A nanobody against a Methanoregula glyoxalase family protein

How does a binder cover oily side chains without stranding the polar groups beside them? That is the chemical problem at this site on the glyoxalase/bleomycin resistance protein/dioxygenase from Methanoregula, where strands bearing methionines and aromatic rings meet loops that carry charges.

Target sequence: MPNLTHFMIPADDVDRAKRFYAALLNWKIDPVVPSRDPGGIAAMQYHEITTGPVEPGALNTGGLYKRHQKEPILSFVRVEDIEGVVSKVEMLGGKIMMPVSEIPGVGLTAMILDTEGNLIGIWTPIE

Starting nanobody: QVQLVESGGGLVQPGGSLRLSCAASGFSLIHYDVNWYRQVPGQGLEWVTSITFLGYTAYADSVKGRFTVSRDNPKSTVSLQMNSLKPEDTGVYYCMAISALRLGNYHWGQGTQVTVSS

Modelled complex:
């Protein structure tokens, strides 16, 4: 039975959202700084969120990023057999938005719509 | 192994056109948003245009109507068609790919020089 393992919060103004969540919830929100980042641009696009302490049933890590369009908060489900899961989506009334593909350093990923039109991320870590 | 490489830069007269290419090798751009930035002499990096993994585009006001960004996922490329070039478009153009999942996954190209001069 797969779990949600990551969440992504889009923001039109990342710095404003960072201040809000840090002040309200005391979340730790730090930029992810790649080894090569001309002008510091990538570091401004994505921050890693660390929430409370690690405990059973808690989702402790997420991302805060610059919104590109009107996407909502995104949820990601970690699965063992991504090809098997994605192959059933259309039969069950969903839609495949992005087919299974590899993201280097992350693993295999896909994006689907459920029967209600919600965008859900599916992923399997690097083998 | 995994890299993003710009090409197509060069010297062009005002009013001319160039077509830049941003090519991924060792990975596919299908799950990536791609952004173009430029380093203008004496200034910091300036955002030029973006194309999302779903194909939506956005442009800086200074280039709207003159530049067109497009993607070809089977070829793992993004192209930037630059028309009606002006001297103020001179700079080093970088593409940057960021995963649609984000997860801190970024790729930057090394840049390609565009010079618009009489």
């Amino acid at each position: 039975m797969p779990n949600l393992t990551h969440f992504m919060i889009p923001a039109d103004d990342v710095d404003r959202a960072k201040r809000f969540y840090a002040a309200l919830l005391n979340w730790k929100i730090d930029p992810v700084v790649p080894s090569r980042d001309p002008g510091g641009i990538a570091a401004m696009q994505y921050h890693e969120i660390t929430t409370g302490p690690v405990e059973p049933g808690a989702l402790n890590t997420g991302g805060l990023y610059k919104r590109h369009q009107k996407e909502p908060i995104l949820s990601f489900v970690r699965v063992e057999d991504i090809e098997g899961v994605v192959s059933k989506v259309e039969m069950l009334g969903g839609k495949i938005m992005m087919p299974v593909s590899e993201i280097p350093g992350v693993g295999l990923t896909a994006m689907i719509l459920d029967t209600e039109g919600n965008l859900i991320g599916i992923w399997t870590p690097i083998e | 192994q995994v890299q993003l490489v710009e090409s197509g830069g060069g010297l062009v007269q005002p009013g001319g056109s160039l077509r830049l290419s941003c090519a991924a090798s060792g990975f596919s751009l299908i799950h990536y948003d791609v952004n173009w930035y430029r380093q203008v002499p004496g200034q910091g990096l300036e955002w030029v245009t973006s194309i999302t993994f779903l194909g939506y585009t956005a442009y800086a006001d200074s280039v709207k109507g003159r530049f067109t960004v497009s993607r070809d996922n089977p070829k793992s490329t993004v192209s930037l068609q630059m028309n009606s070039l002006k001297p103020e478009d001179t700079g080093v153009y970088y593409c940057m790919a960021i995963s649609a999942l984000r997860l801190g996954n970024y790729h930057w190209g090394q840049g390609t020089q565009v010079t618009v001069s009489s």

Every structure and verdict here comes from computation, and no affinity has been measured. Numbering runs sequentially along each chain, without an antibody scheme. Each mutant changes the binder and is compared with the incumbent, the best design so far.

Leu103, in the binder's CDR3, rests against target His6 and Val106. How would you describe the impact of p.Leu103Gly on binding?

Prediction: negligible, most likely, so the incumbent stays. Glycine only grazes target Val32, and binder Arg102 loses target Met8 and Tyr46. The leucine apparently contributes little in this pose.

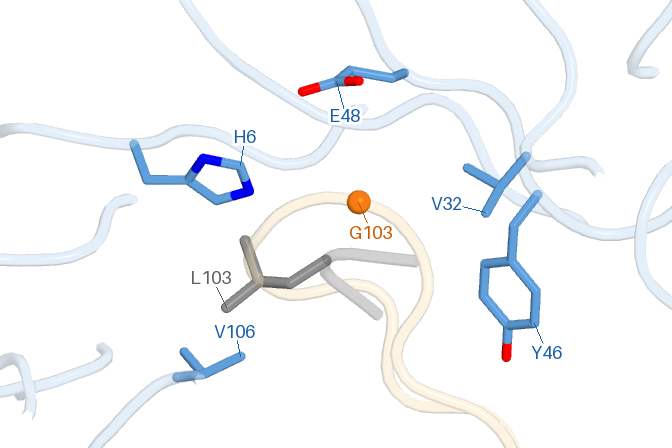
The p.Leu103Gly change near target His6, Val32 and Val106, with the old side chain gray, the new one orange and target residues blue. These views use one predicted model apiece and draw its polar contacts as dashes; the text goes by what most predictions agree on, which may be fewer bonds.

In CDR1, Tyr32 lies against target Ile103. How does p.Tyr32Met affect the thermodynamic favourability of binding?

Prediction: it goes down, and no reliable pose emerges. A flexible methionine may be a poor substitute for a flat, rigid ring.

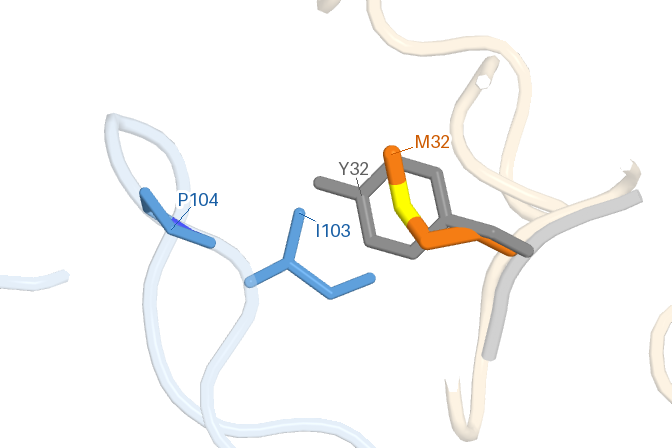
The p.Tyr32Met change beside target Ile103 and Pro104.

Phe53 in CDR2 touches target Met98, while binder Leu103 meets target His6 and Val106. Following p.Phe53Leu/p.Leu103Tyr, how does the binder compare with the incumbent?

Prediction: it binds worse. One position loses a ring and another gains one, but without a dependable pose neither can be singled out.

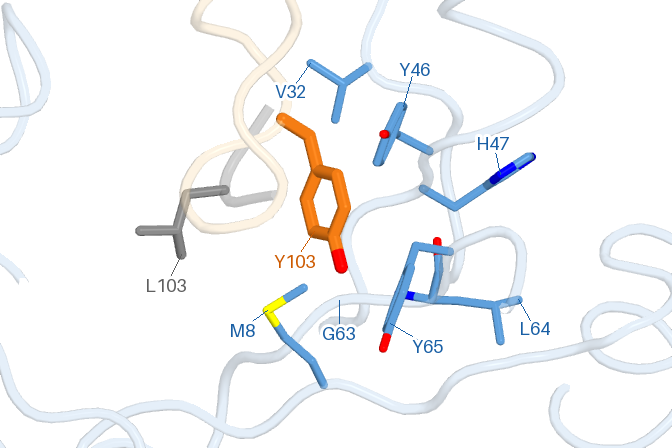
The p.Leu103Tyr change near target Met8, Tyr46 and Tyr65.

Return to binder Tyr32 and its contact with target Ile103. What impact does p.Tyr32Val have on binding?

Prediction: negative, most likely, with the pose uncertain. Since both methionine and valine fall short, hydrophobicity alone seems insufficient, and tyrosine's shape or hydroxyl probably matters.

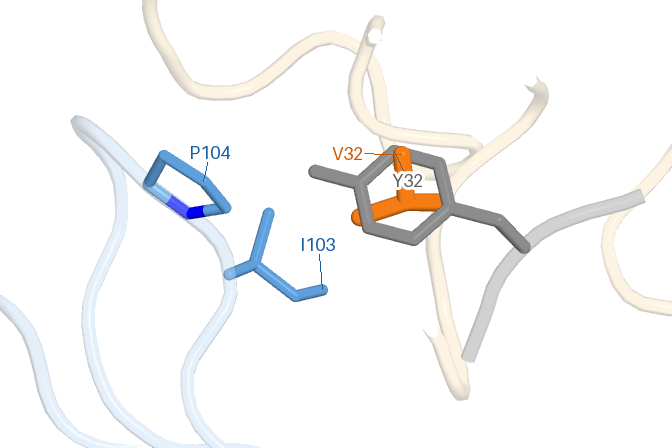
The p.Tyr32Val change beside target Ile103 and Pro104.

Ile30 in CDR1 contacts target Met98 and Pro99, while Ser50 in CDR2 has no consistent partner. Does p.Ile30Leu/p.Ser50Pro make binding more or less favourable?

Prediction: more favourable, and this mutant becomes the incumbent. Leu30 keeps both contacts and adds target Ser101. Pro50 and framework Trp47 now meet target His68, plausibly giving its ring a nonpolar surface to lie on. Either change could be responsible.

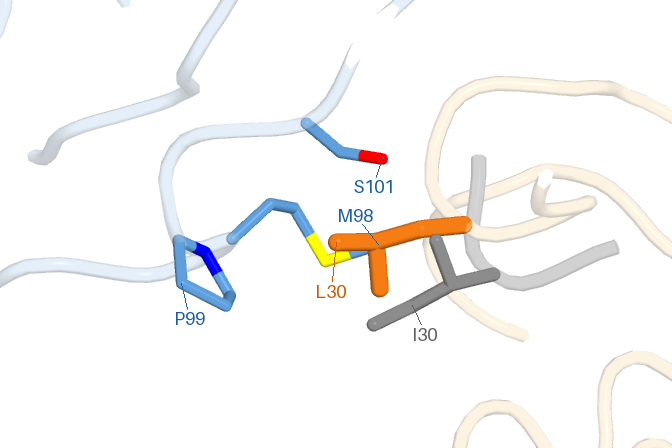
The p.Ile30Leu change with target Met98, Pro99 and Ser101.

Ala100 in CDR3 just brushes target Met8 and Phe76. How does p.Ala100Leu compare with the incumbent?

Prediction: it binds worse. Leucine reaches target Tyr65, but binder Asn35 loses its hydrogen bond to target Tyr46, and binder Tyr56 leaves target Glu71. With the loop as it stands, the added bulk may displace other contacts.

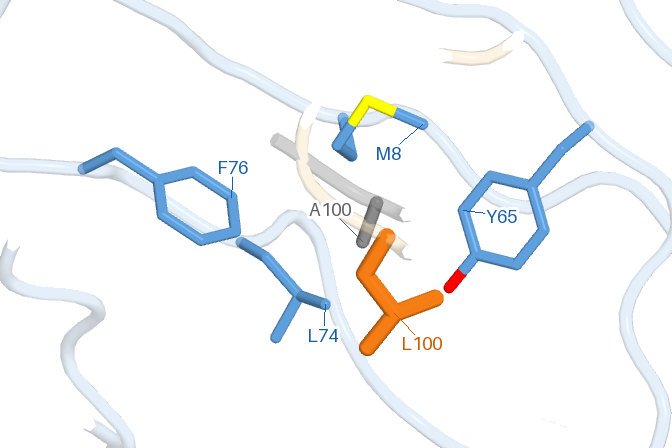
The p.Ala100Leu change among target Met8, Tyr65, Leu74 and Phe76.

His31 in CDR1 contacts target Met98, Ser101, Thr109 and Ala110, with hydrogen bonds involving Pro99 and Thr109. Binder Pro50 sits against target His68. What is the impact of p.His31Phe/p.Pro50Ser?

Prediction: strongly negative, most likely, with no credible pose. Phenylalanine cannot make histidine's side-chain hydrogen bonds, though losing the proline may also count.

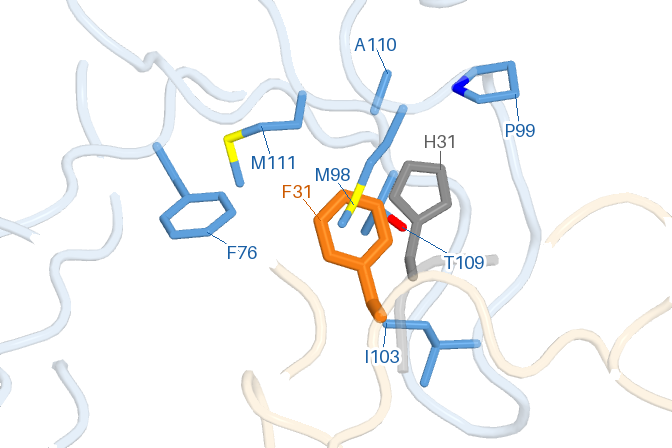
The p.His31Phe change near target Met98, Pro99 and Thr109.

Binder Asn35 hydrogen-bonds to target Tyr46, binder Ile98 leans on the same tyrosine, and Ala100 skims target Met8 and Phe76. What happens to the favourability of binding with p.Asn35Phe/p.Ile98Pro/p.Ala100Phe?

Prediction: it drops sharply, and the pose is unresolved. Two new rings could crowd the interface, and proline could distort the base of CDR3, but these effects cannot be separated.

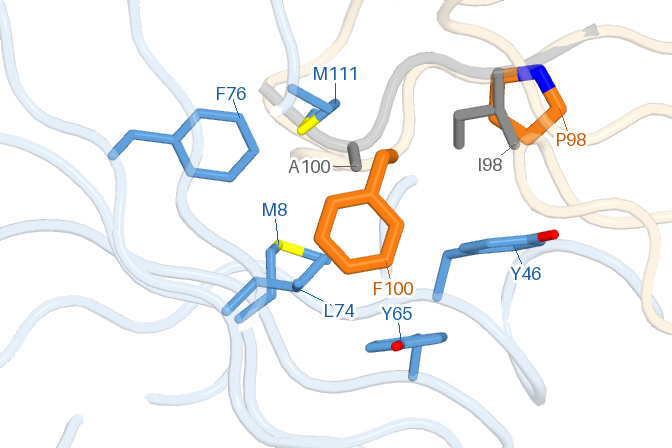
The p.Ala100Phe and p.Ile98Pro changes, overlaid on the earlier design's pose, near target Met8, Tyr46 and Tyr65.

In the present incumbent, binder Leu103 has no stable contact with the target. Following p.Leu103Ile, how does the binder compare?

Prediction: it binds better and takes over as incumbent. Isoleucine reaches target His6, Val106 and Trp123, while binder Leu101 gains target Thr109. The two isomers are similarly oily, so branching nearer the backbone probably gives a better fit.

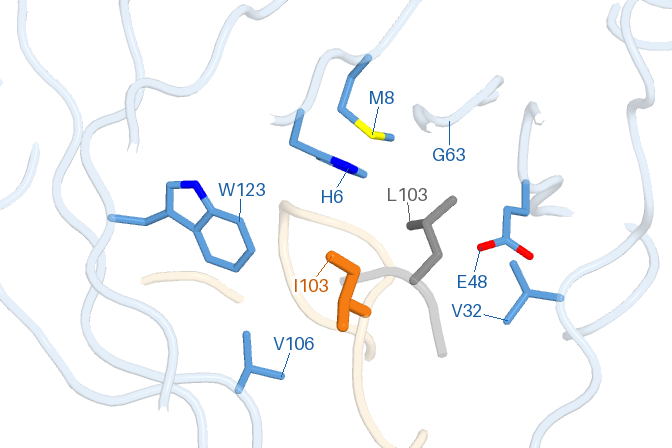
The p.Leu103Ile change near target His6, Val106 and Trp123.

Ala58 in CDR2 touches target His68. How would you describe the impact of p.Ala58Ile?

Prediction: strongly negative, most likely. Isoleucine still touches His68, but binder Thr57 loses its backbone hydrogen bond to target Gln69, and binder Phe53 and Tyr56 lose target Leu74 and Lys70, respectively. The larger side chain seems to lever CDR2 away.

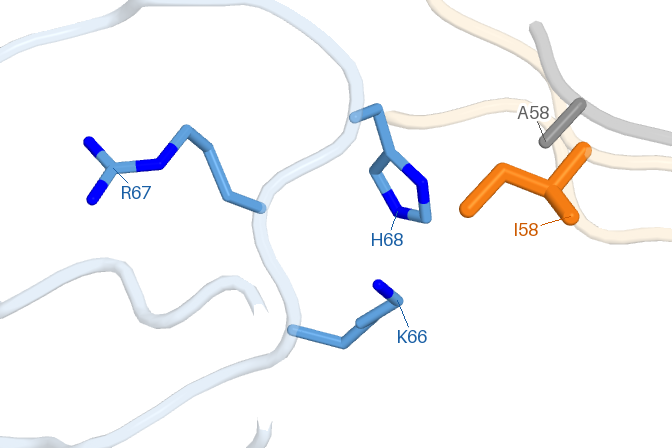
The p.Ala58Ile change beside target Lys66, Arg67 and His68.

Binder His31 hydrogen-bonds to target Pro99 and Thr109. Binder Leu101 contacts target His6, Phe76, Thr109 and Trp123, and binder Ile103 meets target His6, Val106 and Trp123. How does p.His31Gln/p.Leu101Val/p.Ile103Leu affect the favourability of binding?

Prediction: it falls steeply, leaving no trustworthy pose. These conservative-looking changes undo the isoleucine gain, shorten a well-packed leucine and remove a ring, and any of them may contribute.

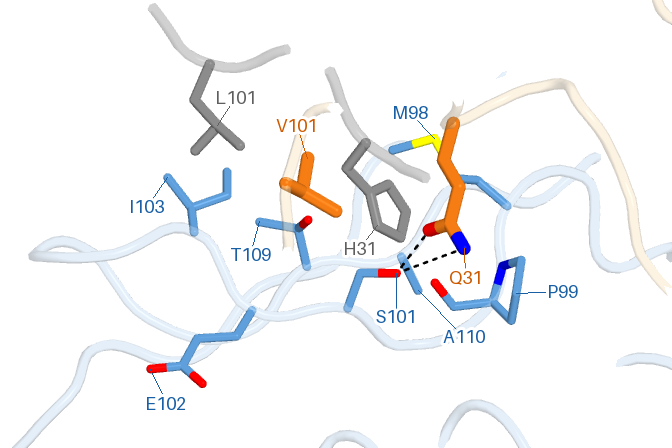
The p.His31Gln and p.Leu101Val changes, with target Met98, Pro99, Ile103 and Thr109.

Ser28 in CDR1 makes glancing contact with target Ser101. How does p.Ser28Thr compare with the incumbent?

Prediction: it binds comparably and is not kept. Threonine makes the same faint contact, and binder Leu30 loses Ser101. The extra methyl group seems to find little to do.

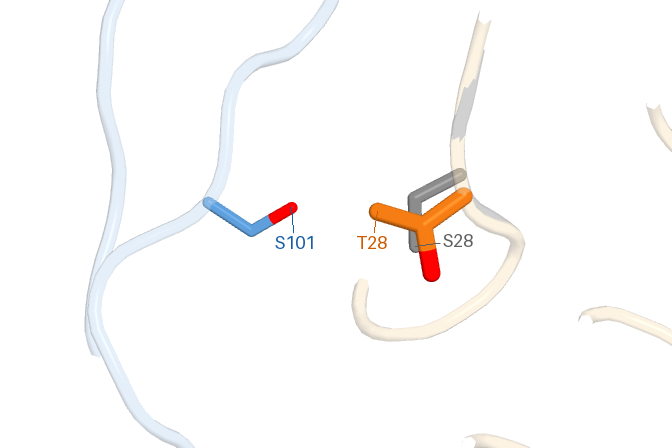
The p.Ser28Thr change beside target Ser101.

Thr52 in CDR2 grazes target His68 and Glu71, and Ser99 in CDR3 sits against target Ile103. What impact does p.Thr52Asn/p.Ser99Leu have?

Prediction: strongly negative, most likely, with no convincing pose. Leucine should suit an isoleucine partner chemically, but there may be too little room, or the asparagine may be at fault.

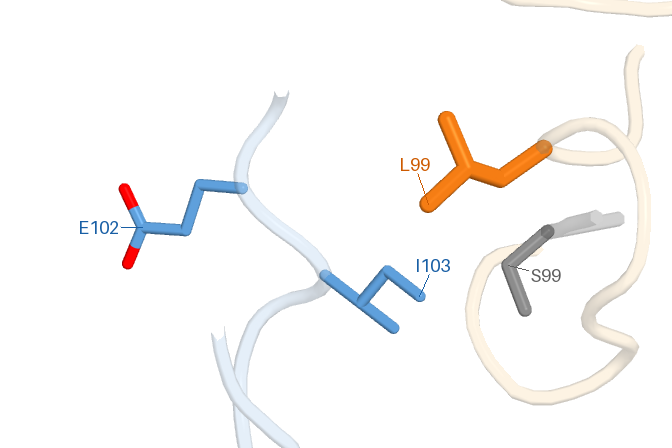
The p.Ser99Leu change beside target Glu102 and Ile103.

Binder Phe27 covers target Pro104, Tyr56 lies along target Gln69, Lys70 and Glu71, and Gly104 brushes target Val106. Does p.Phe27Met/p.Tyr56Leu/p.Gly104Asp raise or lower the favourability of binding?

Prediction: it lowers it greatly, and the pose is in doubt. Losing two aromatic faces could hurt, as could placing a charge near a valine.

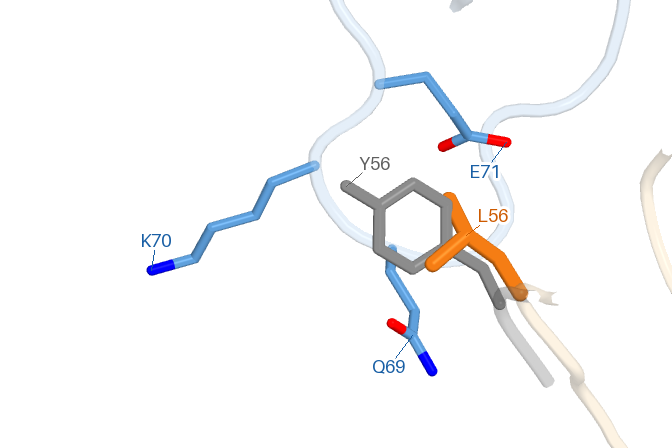
The p.Tyr56Leu change alongside target Gln69, Lys70 and Glu71.

Binder Phe53 now nestles among target Leu74, Met98 and Met111. Following p.Phe53Tyr, how does the binder compare?

Prediction: it binds far worse, with no settled pose. The only addition is a hydroxyl, which would probably have to shed water without finding a hydrogen-bond partner among these nonpolar side chains.

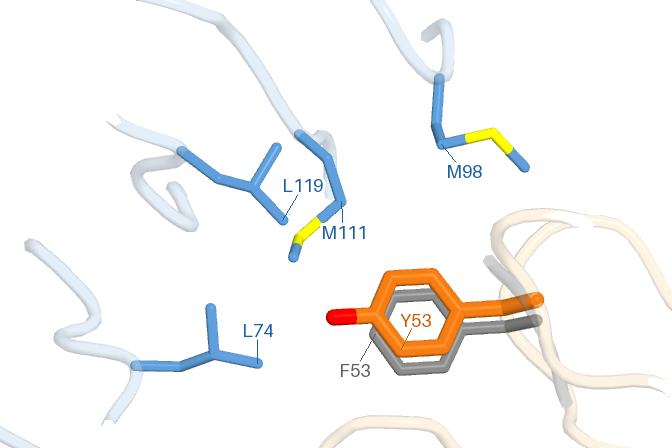
The p.Phe53Tyr change among target Leu74, Met98, Met111 and Leu119.

Take the same Phe53 together with Tyr106 in CDR3, which contacts target Val32, Pro34, Ala42 and Tyr46. What is the impact of p.Phe53Leu/p.Tyr106Arg?

Prediction: strongly negative, most likely, and no firm pose appears. Leucine may underfill the phenylalanine's site, and arginine brings charge to a largely nonpolar patch. Neither change is tested alone.

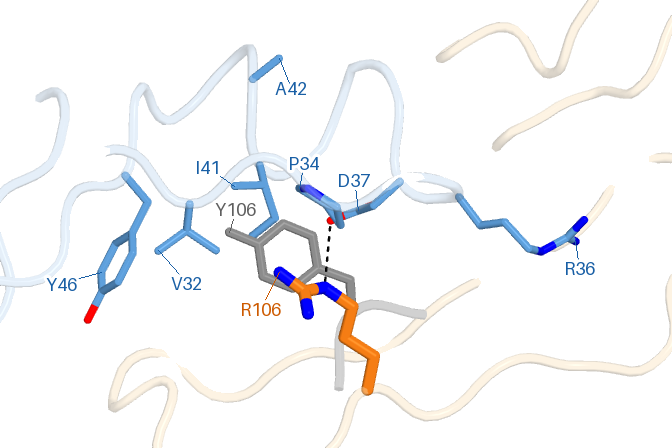
The p.Tyr106Arg change near target Val32, Pro34, Ala42 and Tyr46.

Binder Ser28, Ala100 and Gly104 make only faint contact with target Ser101, Met8 and Val106, respectively. How is the favourability of binding affected by p.Ser28Thr/p.Ala100Leu/p.Gly104Ser?

Prediction: it goes up, and all three changes carry forward. Leu100 packs against target Met8, Tyr46, Tyr65 and Leu74, and its backbone hydrogen-bonds to target His6. Thr28 still grazes Ser101, and Ser104 brushes target Glu48. The same leucine was unfavourable earlier, so context evidently matters. Binder Ile103 or Ser104 may help the loop seat it, but no single change can take the credit.

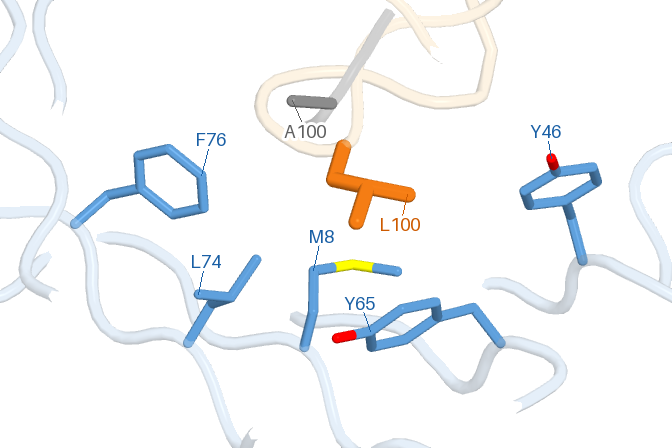
The p.Ala100Leu change among target Met8, Tyr46, Tyr65 and Leu74.

Binder Ser99 touches target Ile103, and Leu100 has the contacts just described. How does p.Ser99Glu/p.Leu100Ile compare with the incumbent?

Prediction: it binds worse. Ile100 keeps target Met8, Tyr65 and Leu74 but loses Tyr46 and the hydrogen bond to His6. Glu99 still touches target Ile103, while binder Tyr32 no longer does. Altered branching or a charge beside a nonpolar residue could each explain the decline.

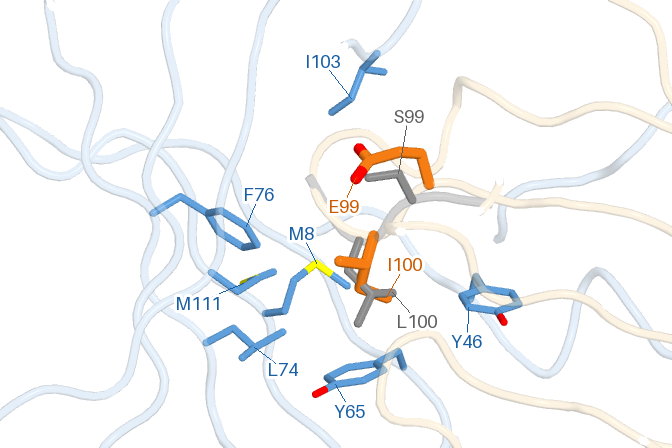
The p.Leu100Ile and p.Ser99Glu changes near target Met8, Tyr46, Tyr65 and Ile103.

The best design overall is therefore p.Ser28Thr/p.Ile30Leu/p.Ser50Pro/p.Ala100Leu/p.Leu103Ile/p.Gly104Ser. It is predicted to bind far better than the starting nanobody, with moderate confidence in the modelled interface.

Final sequence: QVQLVESGGGLVQPGGSLRLSCAASGFTLLHYDVNWYRQVPGQGLEWVTPITFLGYTAYADSVKGRFTVSRDNPKSTVSLQMNSLKPEDTGVYYCMAISLLRISNYHWGQGTQVTVSS

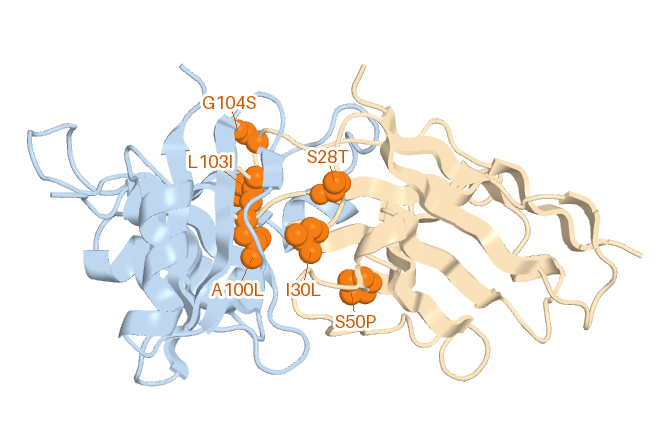
The whole final complex, with the target pale blue, the binder pale orange and side chains that differ from the start as orange spheres.

So what does this target want? The predictions favour aliphatic side chains in CDR3 against its strands: Leu100 at target Met8, Tyr46, Tyr65 and Leu74, Leu101 at target Phe76 and Trp123, and Ile103, which ends up near target Met8, Val32 and Tyr46. The backbones of both leucines hydrogen-bond to target His6, although Leu100 is favoured only with the later CDR3 sequence.

Elsewhere they favour Phe53 in the patch around target Met98 and Met111, Tyr32 against target Ile103, and a small Ala58 beside target His68. With less certainty, because they were changed only in combination, they support Leu30, Pro50, the hydrogen-bonding His31 and Asn35, a small Ser99, and rings at binder positions 27, 56 and 106. They disfavour a hydroxyl on the ring at 53, bulk at 58, and methionine or valine at 32.